Substitutions in an antibody against a HigA2-like protein

The target is a HigA2-like helix-turn-helix domain-containing protein from Gammaproteobacteria.

Target sequence: MANEIFDDVFDALEDDPVRRKNLKLRSQLMSEINAKINEGRQTQKELALILETTQPRVSALRKGKINGFRLDMLFDFSVRLGLNLSLSKVA

Starting antibody Fv, with heavy (HC) and light (LC) chains each numbered sequentially: VH: EVQLVESGGGLVQPGGSLRLSCAASGFTFDEYYVHWVRQAPGKGLEWVASISLYNGKTSYADSVKGRFTISADTSKNTAYLQMNSLRAEDTAVYYCARDLYYYSPSSGLTILFEYWGQGTLVTVSS VL: DIQMTQSPSSLSASVGDRVTITCRASQSINNRLAWYQQKPGKAPKLLIYSASTLESGVPSRFSGSRSGTDFTLTISSLQPEDFATYYCQQLYRVLSWTFGQGTKVEIK

This is the structural model for those sequences.
Amino acid sequence: MANEIFDDVFDALEDDPVRRKNLKLRSQLMSEINAKINEGRQTQKELALILETTQPRVSALRKGKINGFRLDMLFDFSVRLGLNLSLSKVA
Amino acid sequence: EVQLVESGGGLVQPGGSLRLSCAASGFTFDEYYVHWVRQAPGKGLEWVASISLYNGKTSYADSVKGRFTISADTSKNTAYLQMNSLRAEDTAVYYCARDLYYYSPSSGLTILFEYWGQGTLVTVSS
Amino acid sequence: DIQMTQSPSSLSASVGDRVTITCRASQSINNRLAWYQQKPGKAPKLLIYSASTLESGVPSRFSGSRSGTDFTLTISSLQPEDFATYYCQQLYRVLSWTFGQGTKVEIK
């Protein structure tokens, strides 16, 4: 995660540094959530129950579709999946 | 359900003006870009203009710079395309489209045009 | 700007045929290519993004692939509802998202 390379496409579209960092963090959380989902054996219906959301939204999540998922929702998903994520300040 | 509905097309003389609307529903309006893409009769698709619904940043194709203005009204969930100094070559069906950011390991973070309206016809003719 | 060259411009095929449409980018665009289907009088419909990822609800007879700057849309067994015009779109160079000129698929 920390060493992923982000393309110039995203940086060119989002010139607000606050928005850019927000979207990058959403993509990082989503990647961690999808890694956890890929380790398991749950069906899409079971995942919707675990995540307290709908099957279409689980499908969008698994396809990496960022805009429909704000940070607080993604954090809640991580907790519901049993991820042990925390924030750290980079030096 | 995401819906985009264009309106405001019609017949206009060269040099005239027209304002197109793209009424949106079914999504959080301030999270996305909206794009206008046009298609001349019997021709392919051409990107025209884009606006960030988050901060209002706009971009235009060279063929329309200085003549067209894209805008949005978040209180009405509507994007607009003001078209001035119209020419015969501006005759087209005008579509609005909503983008989406996505991430995959193979493509990285990028964009796609996920939803399109049905289009509105603009005819520029004497 | 990145130019997208589609081939062929049109083709005729029978129901059940395997159909292949090619799109060539003038420079590297990684996998940032989308395919659209458009029927007369209708808006374009997204079929494939990221070169090979099917959009939800798109039948599995559609597939996409990449070899360098060459991208291919394949319909494994053409159906009556697949007669349409197909467009590629590059999504690599932002604010100049260019489309291929289209490929019309007609019934033989």

All structures and outcomes here are computed predictions about the interface, not measurements.

Problem 1. Is the HC E31N variant predicted to be a weaker or stronger partner for the target than the starting design?

Solution. Weaker, it appears. HC Glu31, in CDR-H1, forms salt bridges with target Arg19, Arg26 and Arg70. Asparagine keeps only a backbone hydrogen bond to target Asn67, and neighbouring HC Asp30 loses its own bridge to Arg70. This cluster of arginines probably needs a negative charge facing it. The starting design remains the current lead.

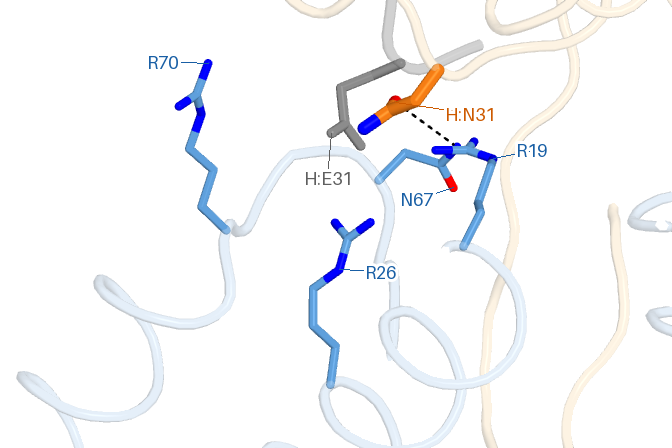
HC E31N beside target Arg19, Arg26, Asn67 and Arg70, with the old side chain gray, the new one orange and target residues blue. These views use one predicted model apiece and draw its polar contacts as dashes; the text counts only contacts that most of the models share.

Problem 2. Will the modelled target be bound less tightly after HC L109P?

Solution. No, more tightly. In CDR-H3, leucine rests against target Phe6, Phe10 and Ile66, whereas proline touches only Phe10. Nearby, however, HC Tyr101 reaches target Val9, and HC Tyr103 gains contact with target Ile66 and a hydrogen bond to Ser31. Proline restricts the backbone and may settle the loop into a better fit. This variant becomes the current lead.

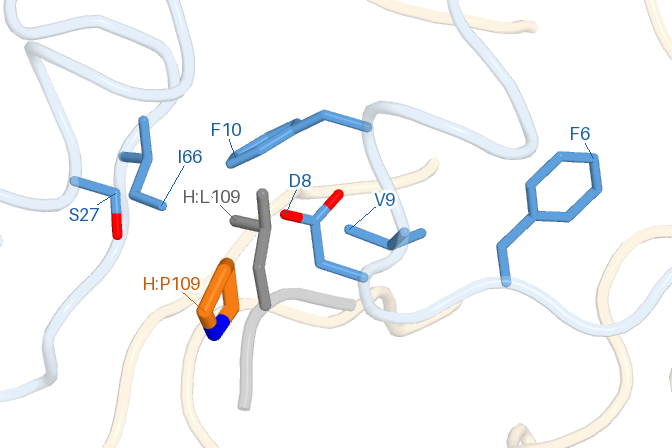
HC L109P with target Phe6, Val9, Phe10 and Ile66.

Problem 3. May I ask whether HC Y32R is bad news for predicted binding?

Solution. Yes, very bad news. Both side chains at this CDR-H1 position touch target Asn67. Arginine adds a salt bridge to target Glu14, but brings its positive charge close to target Arg19, and HC Glu31 loses its bridges to Arg19 and Arg26. That disruption seems to outweigh the new pairing, and the substitution is dropped.

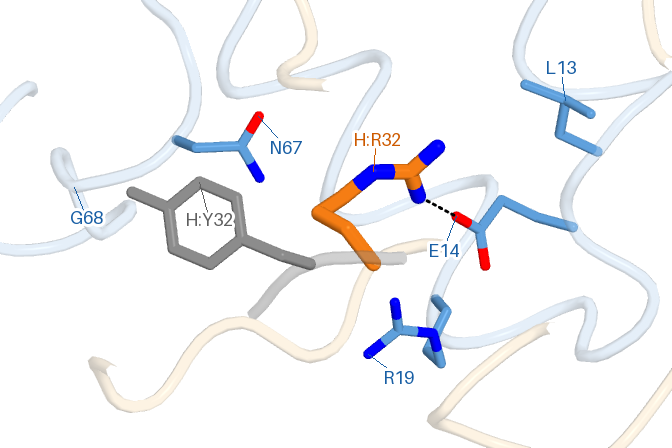
HC Y32R with target Glu14, Arg19 and Asn67.

Problem 4. Do HC Y101F and HC P109L together make a weaker or stronger predicted partner?

Solution. Much weaker, it appears. Lacking the hydroxyl of HC Tyr101, phenylalanine loses the hydrogen bond to target Glu14. The restored leucine touches target Phe10, Leu23 and Lys24, while HC Tyr103 loses its bond to target Ser31. Undoing the helpful proline probably costs something, but this round does not apportion the loss. The current lead stands.

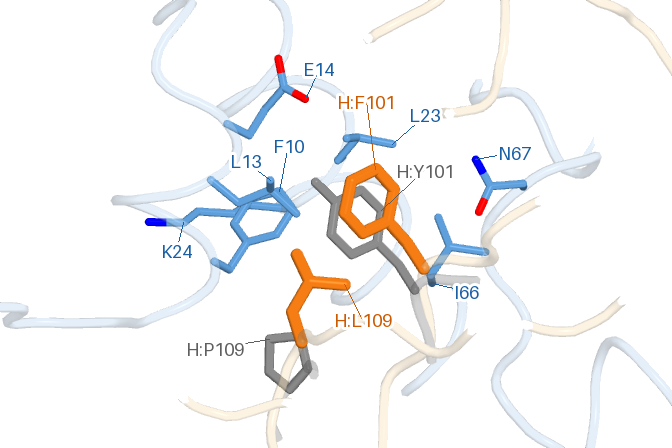
HC Y101F and HC P109L with target Phe10, Glu14, Leu23 and Lys24.

Problem 5. Should we expect the target to be bound less tightly after HC Y32S and HC Y54W?

Solution. Yes, far less tightly. The small HC Ser32 only grazes target Asn67, against which tyrosine nestles. In CDR-H2, HC Trp54 keeps the contact with target Arg19 but gives up Asp16. HC Glu31 also loses its salt bridge to Arg19. Either substitution could be loosening this polar patch, and neither is kept.

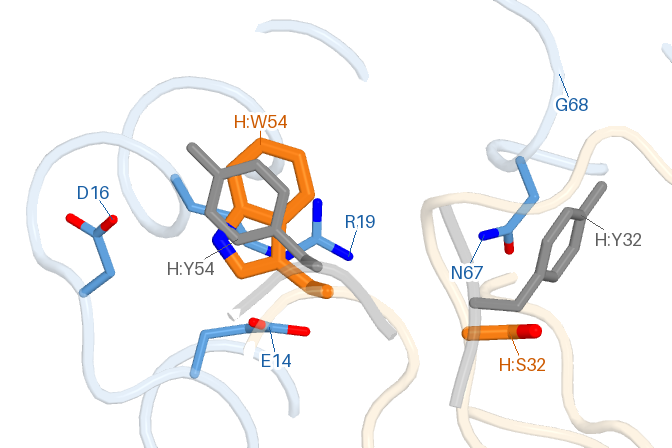
HC Y54W and HC Y32S with target Asp16, Arg19 and Asn67.

Problem 6. Would you say that HC Y103L with LC S56E is bad news for predicted binding?

Solution. No, it's good news. HC Leu103 gives up tyrosine's hydrogen bond to target Ser31, but keeps the backbone bond to Gly64 and spreads its packing to Ser27 and Met30 on the target helix. In CDR-L2, LC Glu56 turns serine's glancing contact with target Lys63 into a salt bridge. Closer fit, charge pairing or both may be responsible. Both substitutions join the current lead.

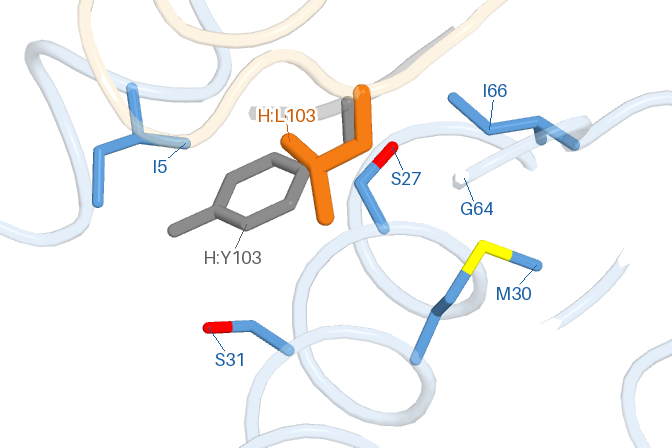
HC Y103L with target Ser27, Met30, Ser31, Gly64 and Ile66.

Problem 7. Is the variant with HC Y33V and LC L95I a weaker or stronger partner in the model?

Solution. Weaker by a wide margin. HC Tyr33 and LC Leu95 both press against target Leu13, and the tyrosine also hydrogen bonds to its backbone. Valine still touches Leu13 but cannot make that bond, while isoleucine contacts target Phe6 instead. Together they appear to loosen the enclosure around Leu13, and both are discarded.

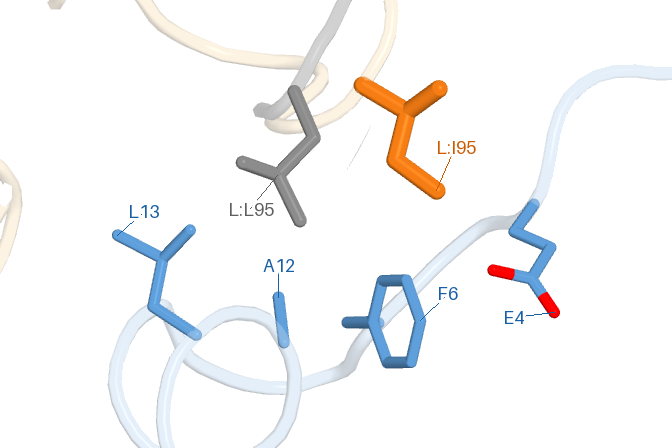
LC L95I with target Phe6, Ala12 and Leu13.

Problem 8. Will the target be held less tightly, by prediction, after HC T110H?

Solution. No, about equally tightly. Threonine and histidine alike merely brush target Val9, so this CDR-H3 side chain seems to contribute little to the interface. The current lead keeps its threonine.

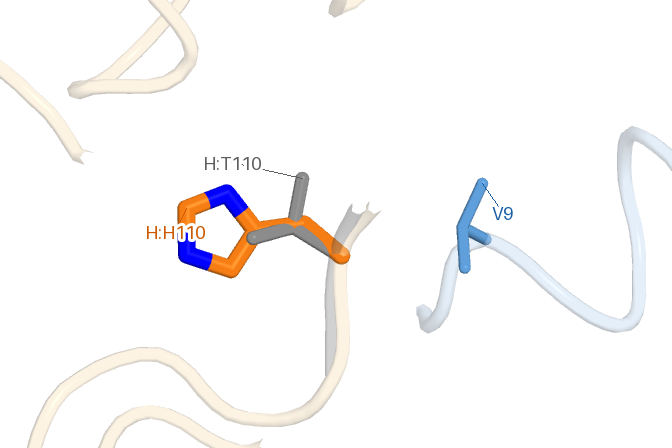
HC T110H with target Val9.

Problem 9. If you don't mind my asking, are HC Y101F and LC E56N bad news for computed binding?

Solution. Yes, they're bad news. Phenylalanine again loses the hydrogen bond to target Glu14, although HC Tyr33 picks one up. LC Asn56 still reaches target Lys63, but with a hydrogen bond in place of a salt bridge. Each substitution gives up a polar interaction, so either may contribute. Neither goes forward.

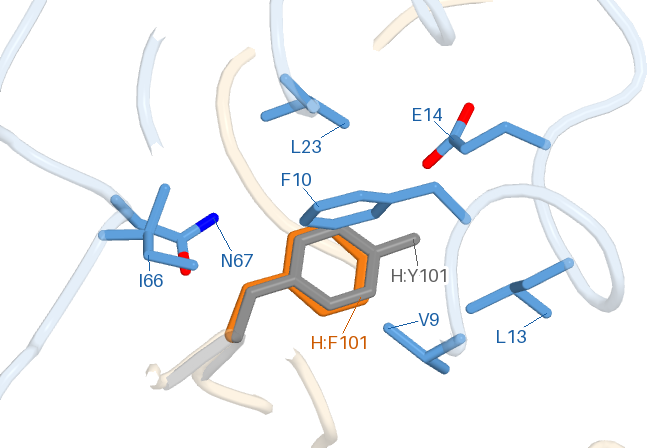
HC Y101F with target Phe10, Glu14, Ile66 and Asn67.

Problem 10. With HC Y33R and HC S107D, is the antibody expected to be a weaker or stronger partner?

Solution. Stronger, it appears. HC Arg33 still lies against target Leu13, and trades tyrosine's bond to that residue's backbone for a salt bridge with target Glu14. Arginine's long stem and charged tip plausibly suit this hydrophobic and acidic pair. HC position 107 makes no lasting target contact before or after, though an indirect effect cannot be excluded. The current lead takes both substitutions.

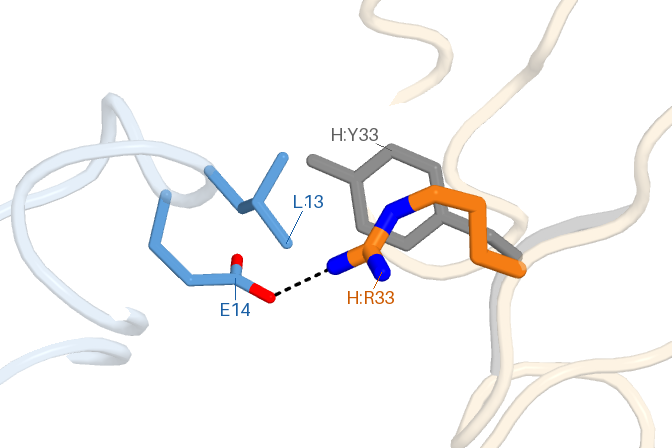
HC Y33R with target Leu13 and Glu14.

Problem 11. Will the modelled target be bound less tightly after HC D30Y and LC W97F?

Solution. No, about as tightly as before. HC Asp30's salt bridge to target Arg70 disappears, as does LC Trp97's contact with target Leu13, and neither replacement engages the target steadily. HC Tyr101 regains contact with Leu13, but the contacts do not really explain why the losses cost so little. The current lead is unchanged.

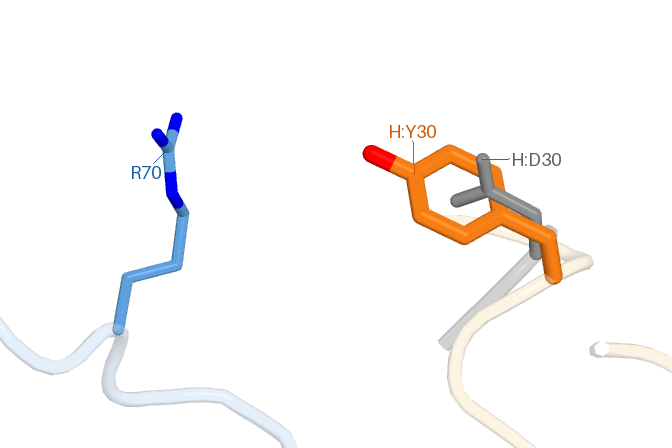
HC D30Y with target Arg70.

Problem 12. May I ask whether LC Y49H is bad news for predicted affinity?

Solution. No, neither good nor bad. This framework tyrosine only skims target Lys63 and Lys65, and histidine makes no consistent contact, so there is probably little to lose. The tyrosine stays.

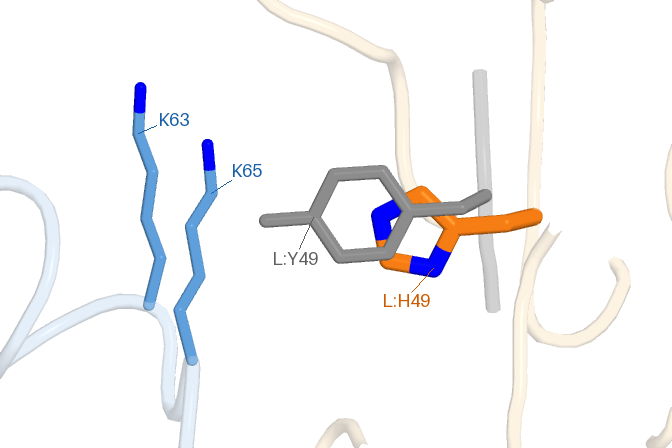
LC Y49H with target Lys63 and Lys65.

Problem 13. Do HC Y101A and LC Y49W give a weaker or stronger partner in the prediction?

Solution. Far weaker, it appears. Alanine preserves the backbone hydrogen bonds to target Ile66 and Asn67, but loses the bond to Glu14 and the packing against Val9, Glu14, Leu23 and Asn67. LC Trp49 stays at the fringe, scarcely reaching target Lys63. The missing HC Tyr101 side chain is the likelier cause, though it is not tested alone here. Both substitutions are dropped.

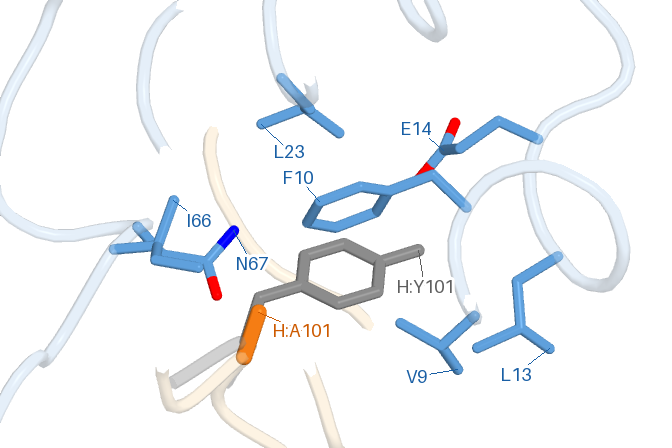
HC Y101A with target Val9, Phe10, Glu14, Leu23 and Ile66.

Problem 14. Do we expect the target to be bound less tightly after HC Y101W?

Solution. Yes, much less tightly. Tryptophan retains the backbone bonds and even a hydrogen bond to target Glu14. It gains contact with target Leu13 but no longer fits against Leu23 or Asn67. These shifts hardly explain so large a drop; perhaps the site suits tyrosine's particular size and shape. The current lead keeps HC Tyr101.

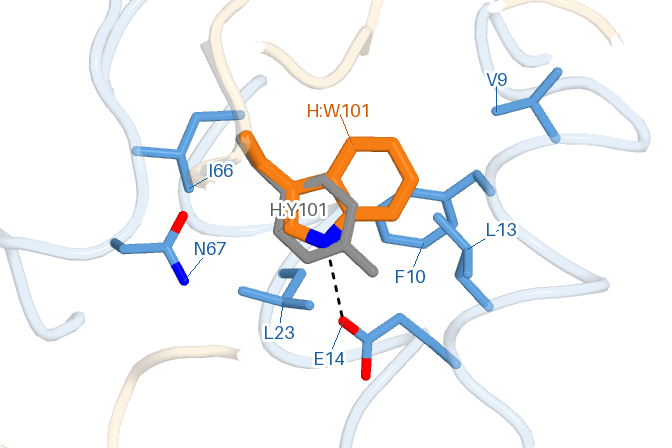
HC Y101W with target Leu13, Glu14, Leu23 and Asn67.

Problem 15. Would you call HC N55H with HC P109L bad news for modelled binding?

Solution. Yes, it's bad news. In CDR-H2, histidine exchanges asparagine's hydrogen bond to target Asp15 for contact with Asp16. HC Leu109 touches target Val9 as well as Phe10, while HC Asp30 loses its bridge to target Arg70. The lost polar contacts and a less constrained CDR-H3 may both matter. Neither substitution is kept.

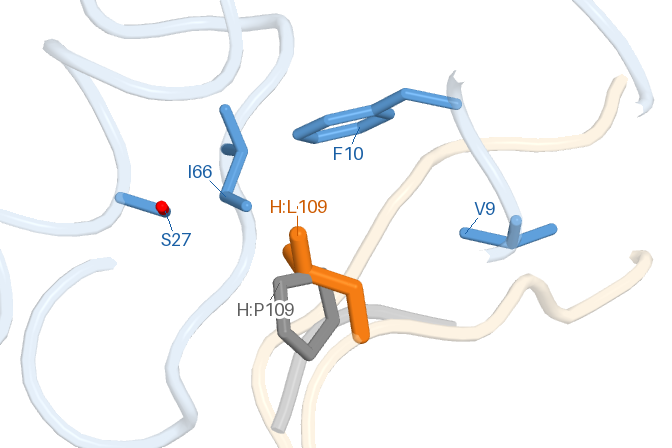
HC P109L with target Val9 and Phe10.

The best design overall is the one from round 10, predicted to bind far better than the start. It carries HC Y33R, Y103L, S107D and L109P, together with LC S56E.

Final sequence: VH: EVQLVESGGGLVQPGGSLRLSCAASGFTFDEYRVHWVRQAPGKGLEWVASISLYNGKTSYADSVKGRFTISADTSKNTAYLQMNSLRAEDTAVYYCARDLYYLSPSDGPTILFEYWGQGTLVTVSS VL: DIQMTQSPSSLSASVGDRVTITCRASQSINNRLAWYQQKPGKAPKLLIYSASTLEEGVPSRFSGSRSGTDFTLTISSLQPEDFATYYCQQLYRVLSWTFGQGTKVEIK

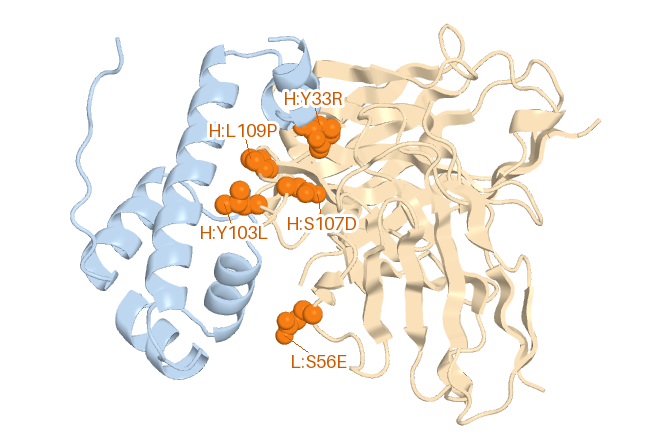
The whole final complex, with the target pale blue, the antibody pale orange and the side chains that differ from the start as orange spheres.

What, then, does this target want from a binder? The predictions favor tyrosine at HC 101, with its ring among target Phe10, Leu23 and Ile66 and its hydroxyl bonded to Glu14. They favor proline at HC 109, probably for loop shape, and a hydrophobic surround for target Leu13 that includes HC Ile111, LC Val94 and LC Leu95.

They also favor matched charges: HC Glu31 facing target Arg19, Arg26 and Arg70; HC Glu114, LC Glu55 and LC Glu56 facing target Lys65 and Lys63; and HC Arg33 facing target Glu14. HC Arg33 and LC Glu56, like HC Leu103 against target Met30, show their benefit only as members of paired substitutions.

HC 30, HC 110, LC 49 and LC 97 each tolerate a replacement. The predictions argue against removing the acid at HC 31, putting a positive charge at HC 32 beside target Arg19, returning HC 109 to leucine, or exchanging HC Tyr101 for anything tried here, even another aromatic residue.